Variants of a minibinder against a Chloroflexota cupin

Target, a cupin from Chloroflexota: MPLDISSVPRPEWTPLAQEGCVNVKGKILLIQDNLTIALLRFEPGGMIPERSADYPTDVVCLEGGGFTGVGNEEGELSPGYKALWPADELHRLWTEDESMVALMIEHYTPGG

Starting design, an 81-residue minibinder: PTFEERAETFRESLYVLLLIVLNESDNRAALAVVLDQFADFAQARGFFEVFLEVGERVSREGTPEFAEAYREVAPRAKRRQ

Co-folded model of the target and the binder:
């Protein structure tokens, strides 16, 4: 096959739609078959405030580090680790002294 | 959409996504976690062959860390299919 070189789509970094987010921005990388994947970039002191959703979410740390919590449990999140936010559980995600790049993988529940 | 249309969308989206991810991280363990997530997603939806094709392509075009992560993930994903 001939070499095929084309531009790679580069979605813009945008503020998150969720109220109360601080020092964090995201870009959507994929929406398909009830899966939404976004890349998140946190500055130090960044935060996605506590919320819940009716679908589970995996959060994978790619660079830097931060913290996440589900209900009353909290822990560090660093490259090579992931956290599961179960459906219908309160969850939160934040940084303190470090920046963080994370991948958020939302597994929407199929309606049927 | 048909299965083939969904598979093609997945192929194109995964390729771009993996290139973006490897531009953000050269951490082999982090890349392996991402690859495991996509292997599981692809297997559940019948797209595992597409996952393998894209992963092999990005292994050739991307970073040594990605290629190493892919070599770790692909065999174990095949075993659990």
């Amino acid at each position: 096959m001939p070499l095929d070189i084309s531009s790679v789509p580069r979605p813009e970094w945008t503020p998150l739609a969720q109220e109360g987010c601080v020092n964090v921005k995201g870009k959507i990388l994929l929406i398909q078959d009830n899966l939404t994947i976004a890349l998140l970039r946190f500055e130090p002191g960044g935060m996605i405030p506590e919320r819940s959703a009716d679908y589970p979410t995996d959060v994978v740390c790619l660079e830097g580090g931060g913290f996440t919590g589900v209900g009353n449990e909290e822990g560090e999140l660093s490259p090579g680790y992931k956290a599961l936010w179960p459906a219908d559980e309160l969850h939160r995600l934040w940084t303190e002294d470090e920046s963080m790049v994370a991948l958020m993988i939302e597994h929407y529940t199929p309606g049927g | 959409p048909t299965f083939e249309e969904r598979a093609e969308t997945f192929r194109e989206s995964l390729y771009v996504l993996l290139l973006i991810v490897l531009n953000e991280s050269d951490n082999r363990a982090a890349l392996a976690v991402v690859l495991d997530q996509f292997a599981d997603f692809a297997q559940a939806r019948g797209f595992f062959e597409v996952f393998l094709e894209v992963g092999e392509r990005v292994s050739r075009e991307g970073t040594p860390e990605f290629a190493e992560a892919y070599r770790e993930v692909a065999p174990r994903a095949k075993r659990r299919q």

The site is mostly a face of beta strands, where the target presents the hydrophobic residues L29, L30, L35, I37, L39, V60, L62, V101, L103 and I105. Its polar residues include R10, Q32, D33, R41, D58, E63 and K82. The binder covers this surface with its first two helices and the loop between them. All structures and changes in binding described here are computational predictions, and none is confirmed by measurement. Each trial mutates the best binder so far, called the template, and is compared with it.

Trial 1 changes F to H at position 10, in helix 1, and computed binding goes down sharply. The binder's backbone hydrogen bond to target Q32 gives way to one from the histidine side chain. Binder R6 loses its own backbone bond to that glutamine, and binder S13 and V21 come away from target L30 and L62. These shifts do not clearly account for so large a drop.

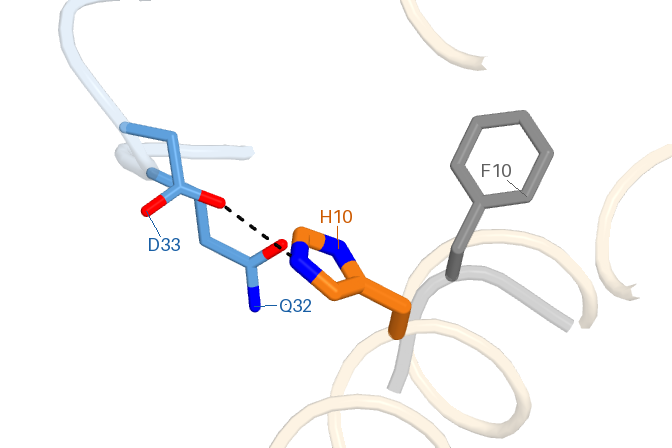
F to H at position 10, with the old side chain in gray, the new one in orange, and target Q32 and D33 in blue. These views use one predicted model apiece and draw its polar contacts as dashes; the text goes by what most predictions agree on, which may be fewer bonds.

Trial 2, L to I at position 17 in helix 1, comes out behind in the prediction. Leucine lies against target L29 and I37, whereas isoleucine touches L29 and L30, and binder S13 loses its contact with L30. Branching closer to the backbone probably leaves the side chain less able to reach across the strands to I37.

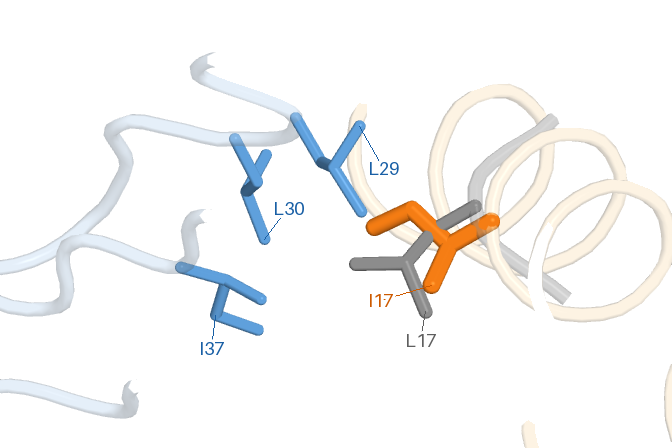
L to I at position 17, beside target L29, L30 and I37.

In trial 3, F to I at position 41 in helix 2 is predicted to stabilize the complex. The phenylalanine rests on target D33 and L35. Isoleucine keeps L35 and exchanges D33 for target H107, while binder V16 leaves target P9. A compact aliphatic group may fit here better than a large ring pressed against an aspartate. This variant becomes the template.

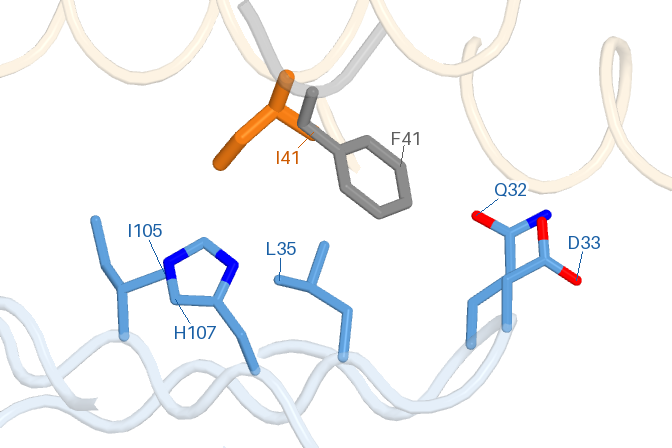
F to I at position 41, among target D33, L35, I105 and H107.

Trial 4 changes E to D at position 24, at the end of helix 1, and is predicted to be highly damaging. The glutamate lies against target L39, but the variant cannot be placed reliably on the target, so its contacts are unknown. Since the charge is unchanged, the shorter reach of aspartate is a likely cause.

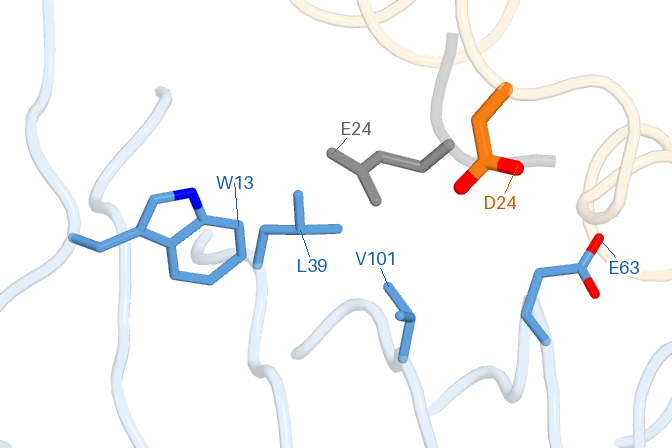
E to D at position 24, overlaid on the template's pose near target W13, L39, E63 and V101.

With I to S at position 41, trial 5 falls far behind in the prediction. The template's isoleucine touches target L35 and H107, while the serine variant has no dependable modelled pose. A small polar side chain presumably cannot supply the hydrophobic surface that either isoleucine or phenylalanine offers in this part of helix 2.

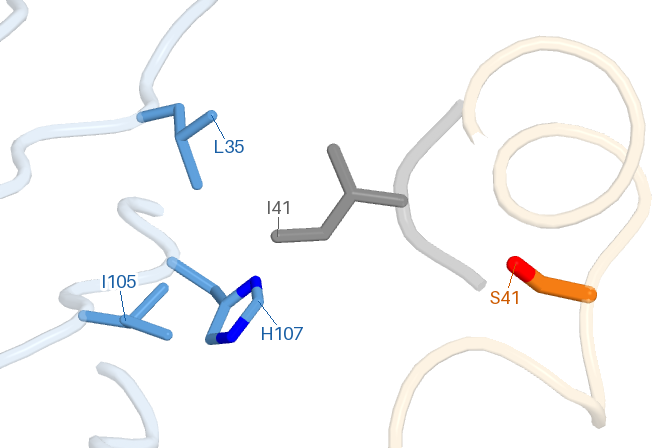
I to S at position 41, overlaid on the template's pose near target L35, I105 and H107.

Trial 6 changes S to H at position 25, in the loop after helix 1, and is predicted to destabilize the complex greatly. Serine touches target L62 and hydrogen bonds to its backbone. Histidine spreads over target L62, E63 and V101 without making that bond, and binder V21 and E24 lose target L62 and L39, respectively. Binder D26 moves away from the like charge of target E63, but this apparently cannot offset the lost bond and disturbed packing.

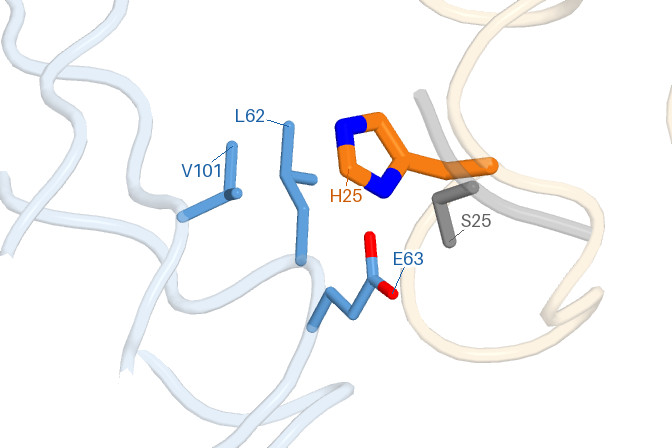
S to H at position 25, beside target L62, E63 and V101.

In trial 7, F to D at position 10 leaves computed binding about the same, and the template is kept. Here both phenylalanine and aspartate only graze target Q32. Binder R6, S13 and V21 lose the same contacts as in trial 1, so those losses alone are a poor explanation for the histidine result, although the two trials use different templates.

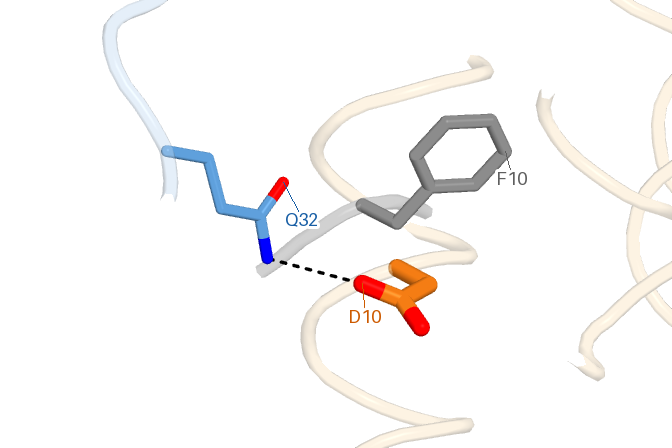
F to D at position 10, next to target Q32.

Trial 8 combines R to E at position 6 in helix 1 with A to V at position 30 in helix 2, and computed binding goes down steeply. The arginine's salt bridge with target D33 and backbone hydrogen bond to target Q32 disappear, leaving a glutamate close to the negative D33. Valine keeps alanine's contacts with target L62 and P79 and adds G80. Binder I41 gains target I105, but binder V21 and S25 lose hold of L62, backbone bond included. Charge repulsion and crowding near the loop are both plausible, and the trial cannot separate them.

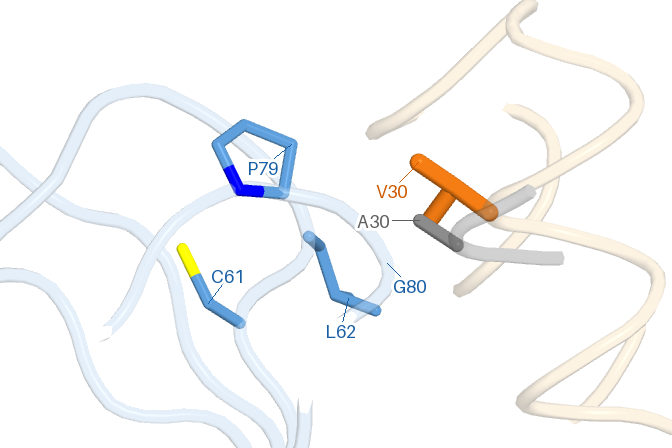
A to V at position 30, among target C61, L62, P79 and G80.

Trial 9, V to M at position 21 in helix 1, comes out far behind in the prediction. Valine sits against target L62, whereas methionine extends to target L103, and binder N27 and A30 both lose target P79. The longer side chain may shift the neighboring loop and the start of helix 2 out of place.

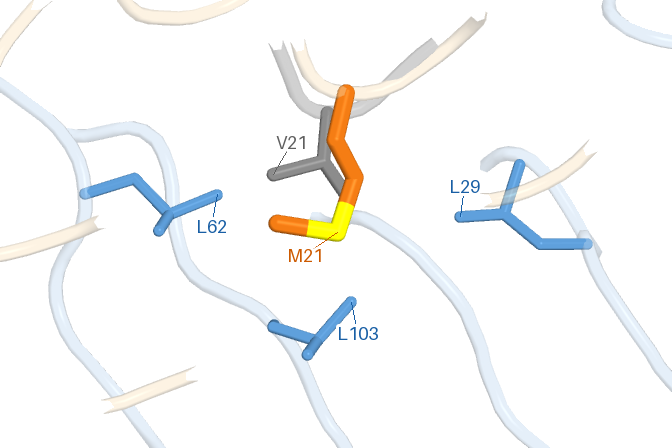
V to M at position 21, with target L29, L62 and L103.

In trial 10, N to D at position 27 in the loop is predicted to be tolerated, with essentially no change. Both residues lie against target P79, which suggests that a side chain of this size and polarity serves with or without a charge. The mutation is not carried forward.

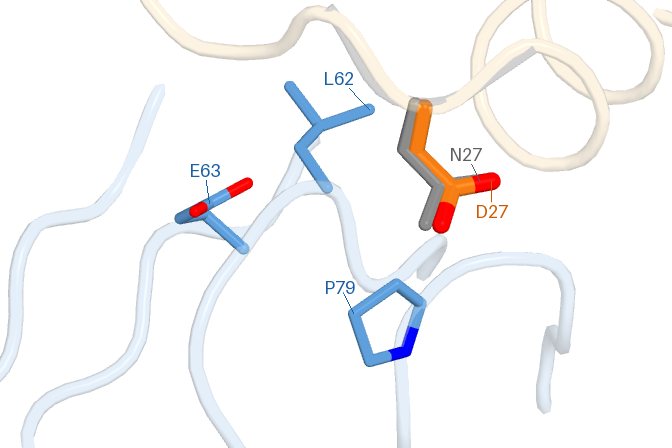
N to D at position 27, near target L62, E63 and P79.

Trial 11 pairs L to V at position 17 with N to W at position 27, and the pair is predicted to be very damaging. The binder adopts a different pose. Its residue 17 moves from target L29 and I37 to V60 and L103, and the tryptophan finds no consistent partner in place of target P79. Reduced reach in the helix, added bulk in the loop, or both could be responsible.

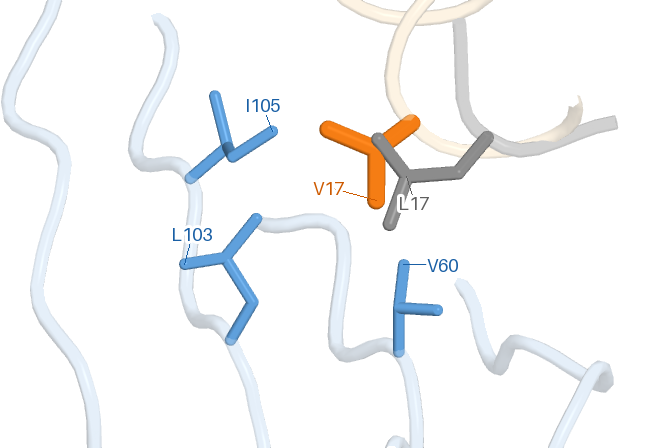
L to V at position 17, with the template overlaid on the variant's pose near target V60, L103 and I105.

Trial 12 changes S to V at position 25, and computed binding goes down by a large margin. Valine still touches target L62 but has no hydroxyl to bond with its backbone. Binder V21 loses L62, and binder N27 and A30 lose target P79, although binder I41 gains target I105. Together with the histidine result, this suggests that the hydrogen bond anchors the loop.

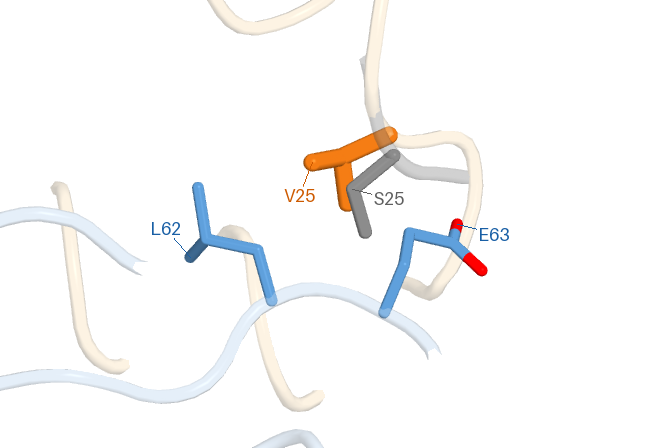
S to V at position 25, beside target L62 and E63.

Trial 13 makes two mutations in helix 2, A to N at position 29 and V to H at position 33, and comes out behind in the prediction. Binder residue 29 only brushes target G80 in either form. Valine 33 covers target V60, G80 and K82, while histidine keeps just G80 and hydrogen bonds to its backbone. Binder Q37 trades packing against target K82 for D58, and binder A30 loses target P79. The new bond may not repay the lost hydrophobic contact, though neither mutation is tested alone.

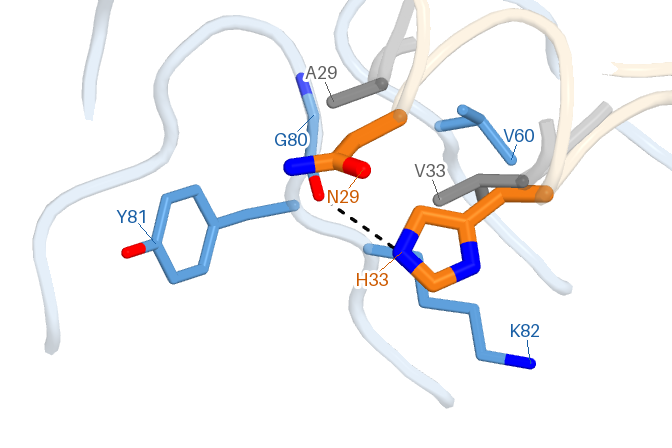
V to H at position 33 and A to N at position 29, with target V60, G80, Y81 and K82.

Trial 14 changes S to T at position 25, and computed binding goes up. Threonine preserves the contact with target L62 and the bond to its backbone, and it also touches and hydrogen bonds to target E63. Binder Q37 gains a hydrogen bond to target K82. Threonine has nearly the shape of valine, so their opposite outcomes point to the hydroxyl, with the methyl group perhaps adding a closer fit than serine has. The template now carries T25 and I41.

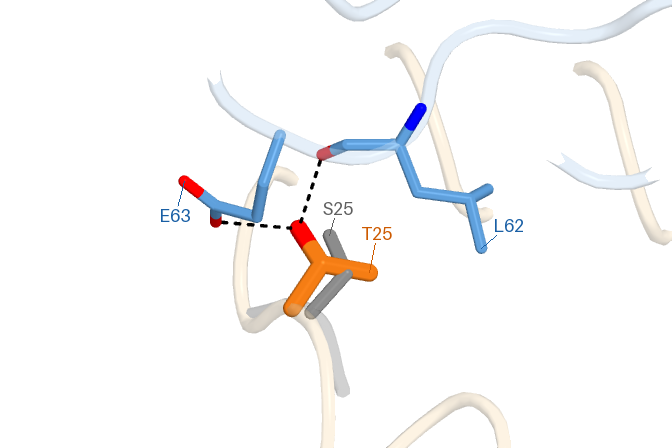
S to T at position 25, beside target L62 and E63.

In trial 15, T to P at position 25 is predicted to destabilize the complex severely. Threonine bonds to target L62 and E63, whereas no trustworthy arrangement emerges for the proline variant. Proline lacks both the hydroxyl and a backbone amide hydrogen, and its ring may also force a different turn on the loop.

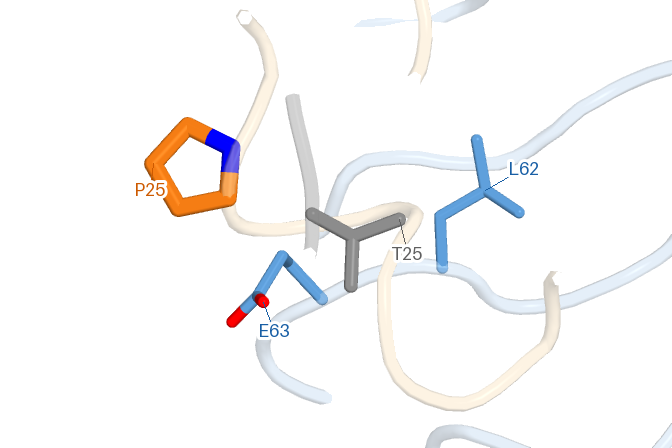
T to P at position 25, overlaid on the template's pose near target L62 and E63.

Trial 16 joins F to Y at position 38 in helix 2 with F to N at position 47 in helix 3, and is predicted to be damaging. Tyrosine retains target I37 and adds L103, while residue 47 gives up its glancing contact with target Q32 and D33. Binder R45 gains hydrogen bonds and packing with Q32, but binder Q37 loses its bonds to target D58 and K82, and binder I41 leaves target H107. The cost could come from placing a hydroxyl on a hydrophobic patch or from weakening the binder's own packing at position 47.

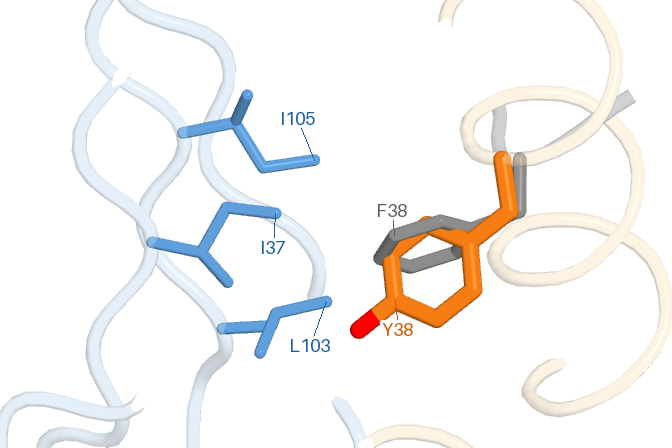
F to Y at position 38, among target I37, L103 and I105.

With N to I at position 27, trial 17 ends up far behind in the prediction. Asparagine rests on target P79, but the variant's placement is too uncertain for contacts to explain the result. Given that aspartate is tolerated, the loop may need a small polar residue or a backbone conformation that a beta-branched one resists.

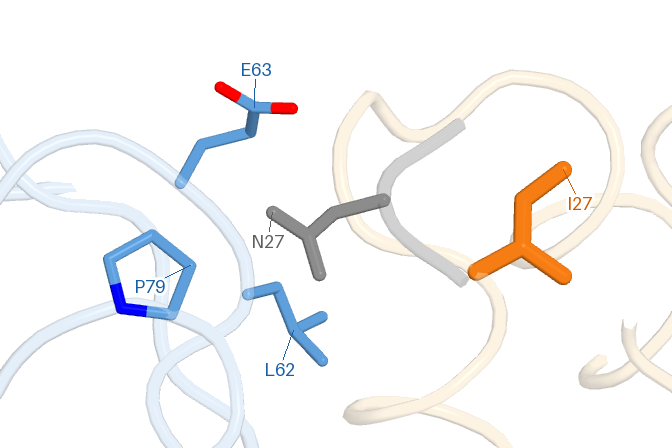
N to I at position 27, overlaid on the template's pose near target L62, E63 and P79.

Trial 18 changes I to S at position 20 and N to D at position 23, both in helix 1, and the combination is predicted to be advantageous. Serine keeps isoleucine's contact with target L29. Where asparagine has no regular partner, aspartate forms a salt bridge with target R10. Binder Y15 gains target V8 and binder L19 gains target I5 and V8, while binder E24 loses target L39 and binder V33 and Q37 no longer pack against target K82. The charge pair may draw helix 1 toward the target's N-terminal segment, and the smaller serine may make room for that, but neither can be credited alone. Both mutations are kept.

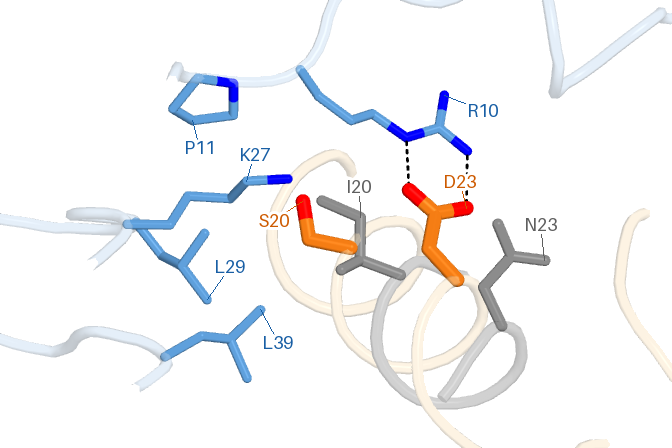
I to S at position 20 and N to D at position 23, with target R10, P11, K27, L29 and L39.

The best design overall carries S20, D23, T25 and I41. It comes out far ahead of the starting design in the prediction, and its interface is modelled with confidence.

Final design: PTFEERAETFRESLYVLLLSVLDETDNRAALAVVLDQFADIAQARGFFEVFLEVGERVSREGTPEFAEAYREVAPRAKRRQ

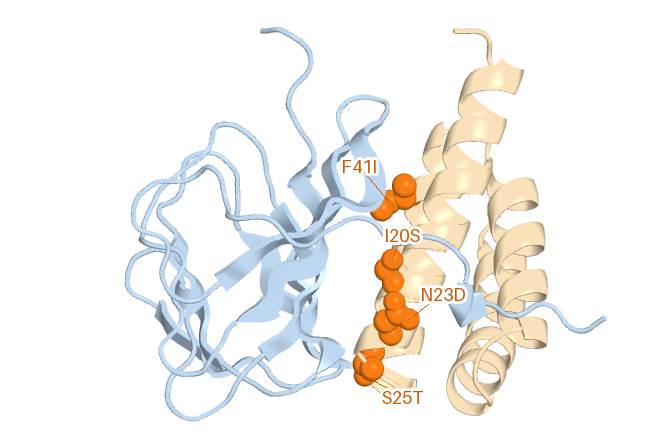
The final complex, with the target in pale blue, the binder in pale orange, and the side chains that differ from the start as orange spheres.

Against this target, the predictions favor a binder that covers the strands with closely sized hydrophobic side chains. On helix 1, that means leucine at position 17 against target L29 and I37, and valine at 21 against target L62. On helix 2, the best design has alanine at 30, valine at 33 and 34, and phenylalanine at 38, although 34 is untested and the others are varied only in pairs. Position 41, which ends up against target I105, does better with isoleucine than with phenylalanine, and far better than with serine.

Around that core, the predictions favor well-placed polar groups. Binder position 25 needs a small hydroxyl side chain, preferably threonine, to bond with the backbone of target L62. Position 24 needs the length of glutamate, which pairs with target R41 in the best design, and position 27 accepts asparagine or aspartate. Binder R6 opposite target D33, and binder D23 opposite target R10 together with serine at 20, are also favored, on the evidence of paired mutations. The changes to avoid, according to the predictions, are histidine at 10, beta branching at 17, a longer side chain at 21, a shorter one at 24, loss of the hydroxyl at 25, a bulky hydrophobic residue at 27, a small polar one at 41, and probably a negative charge at 6.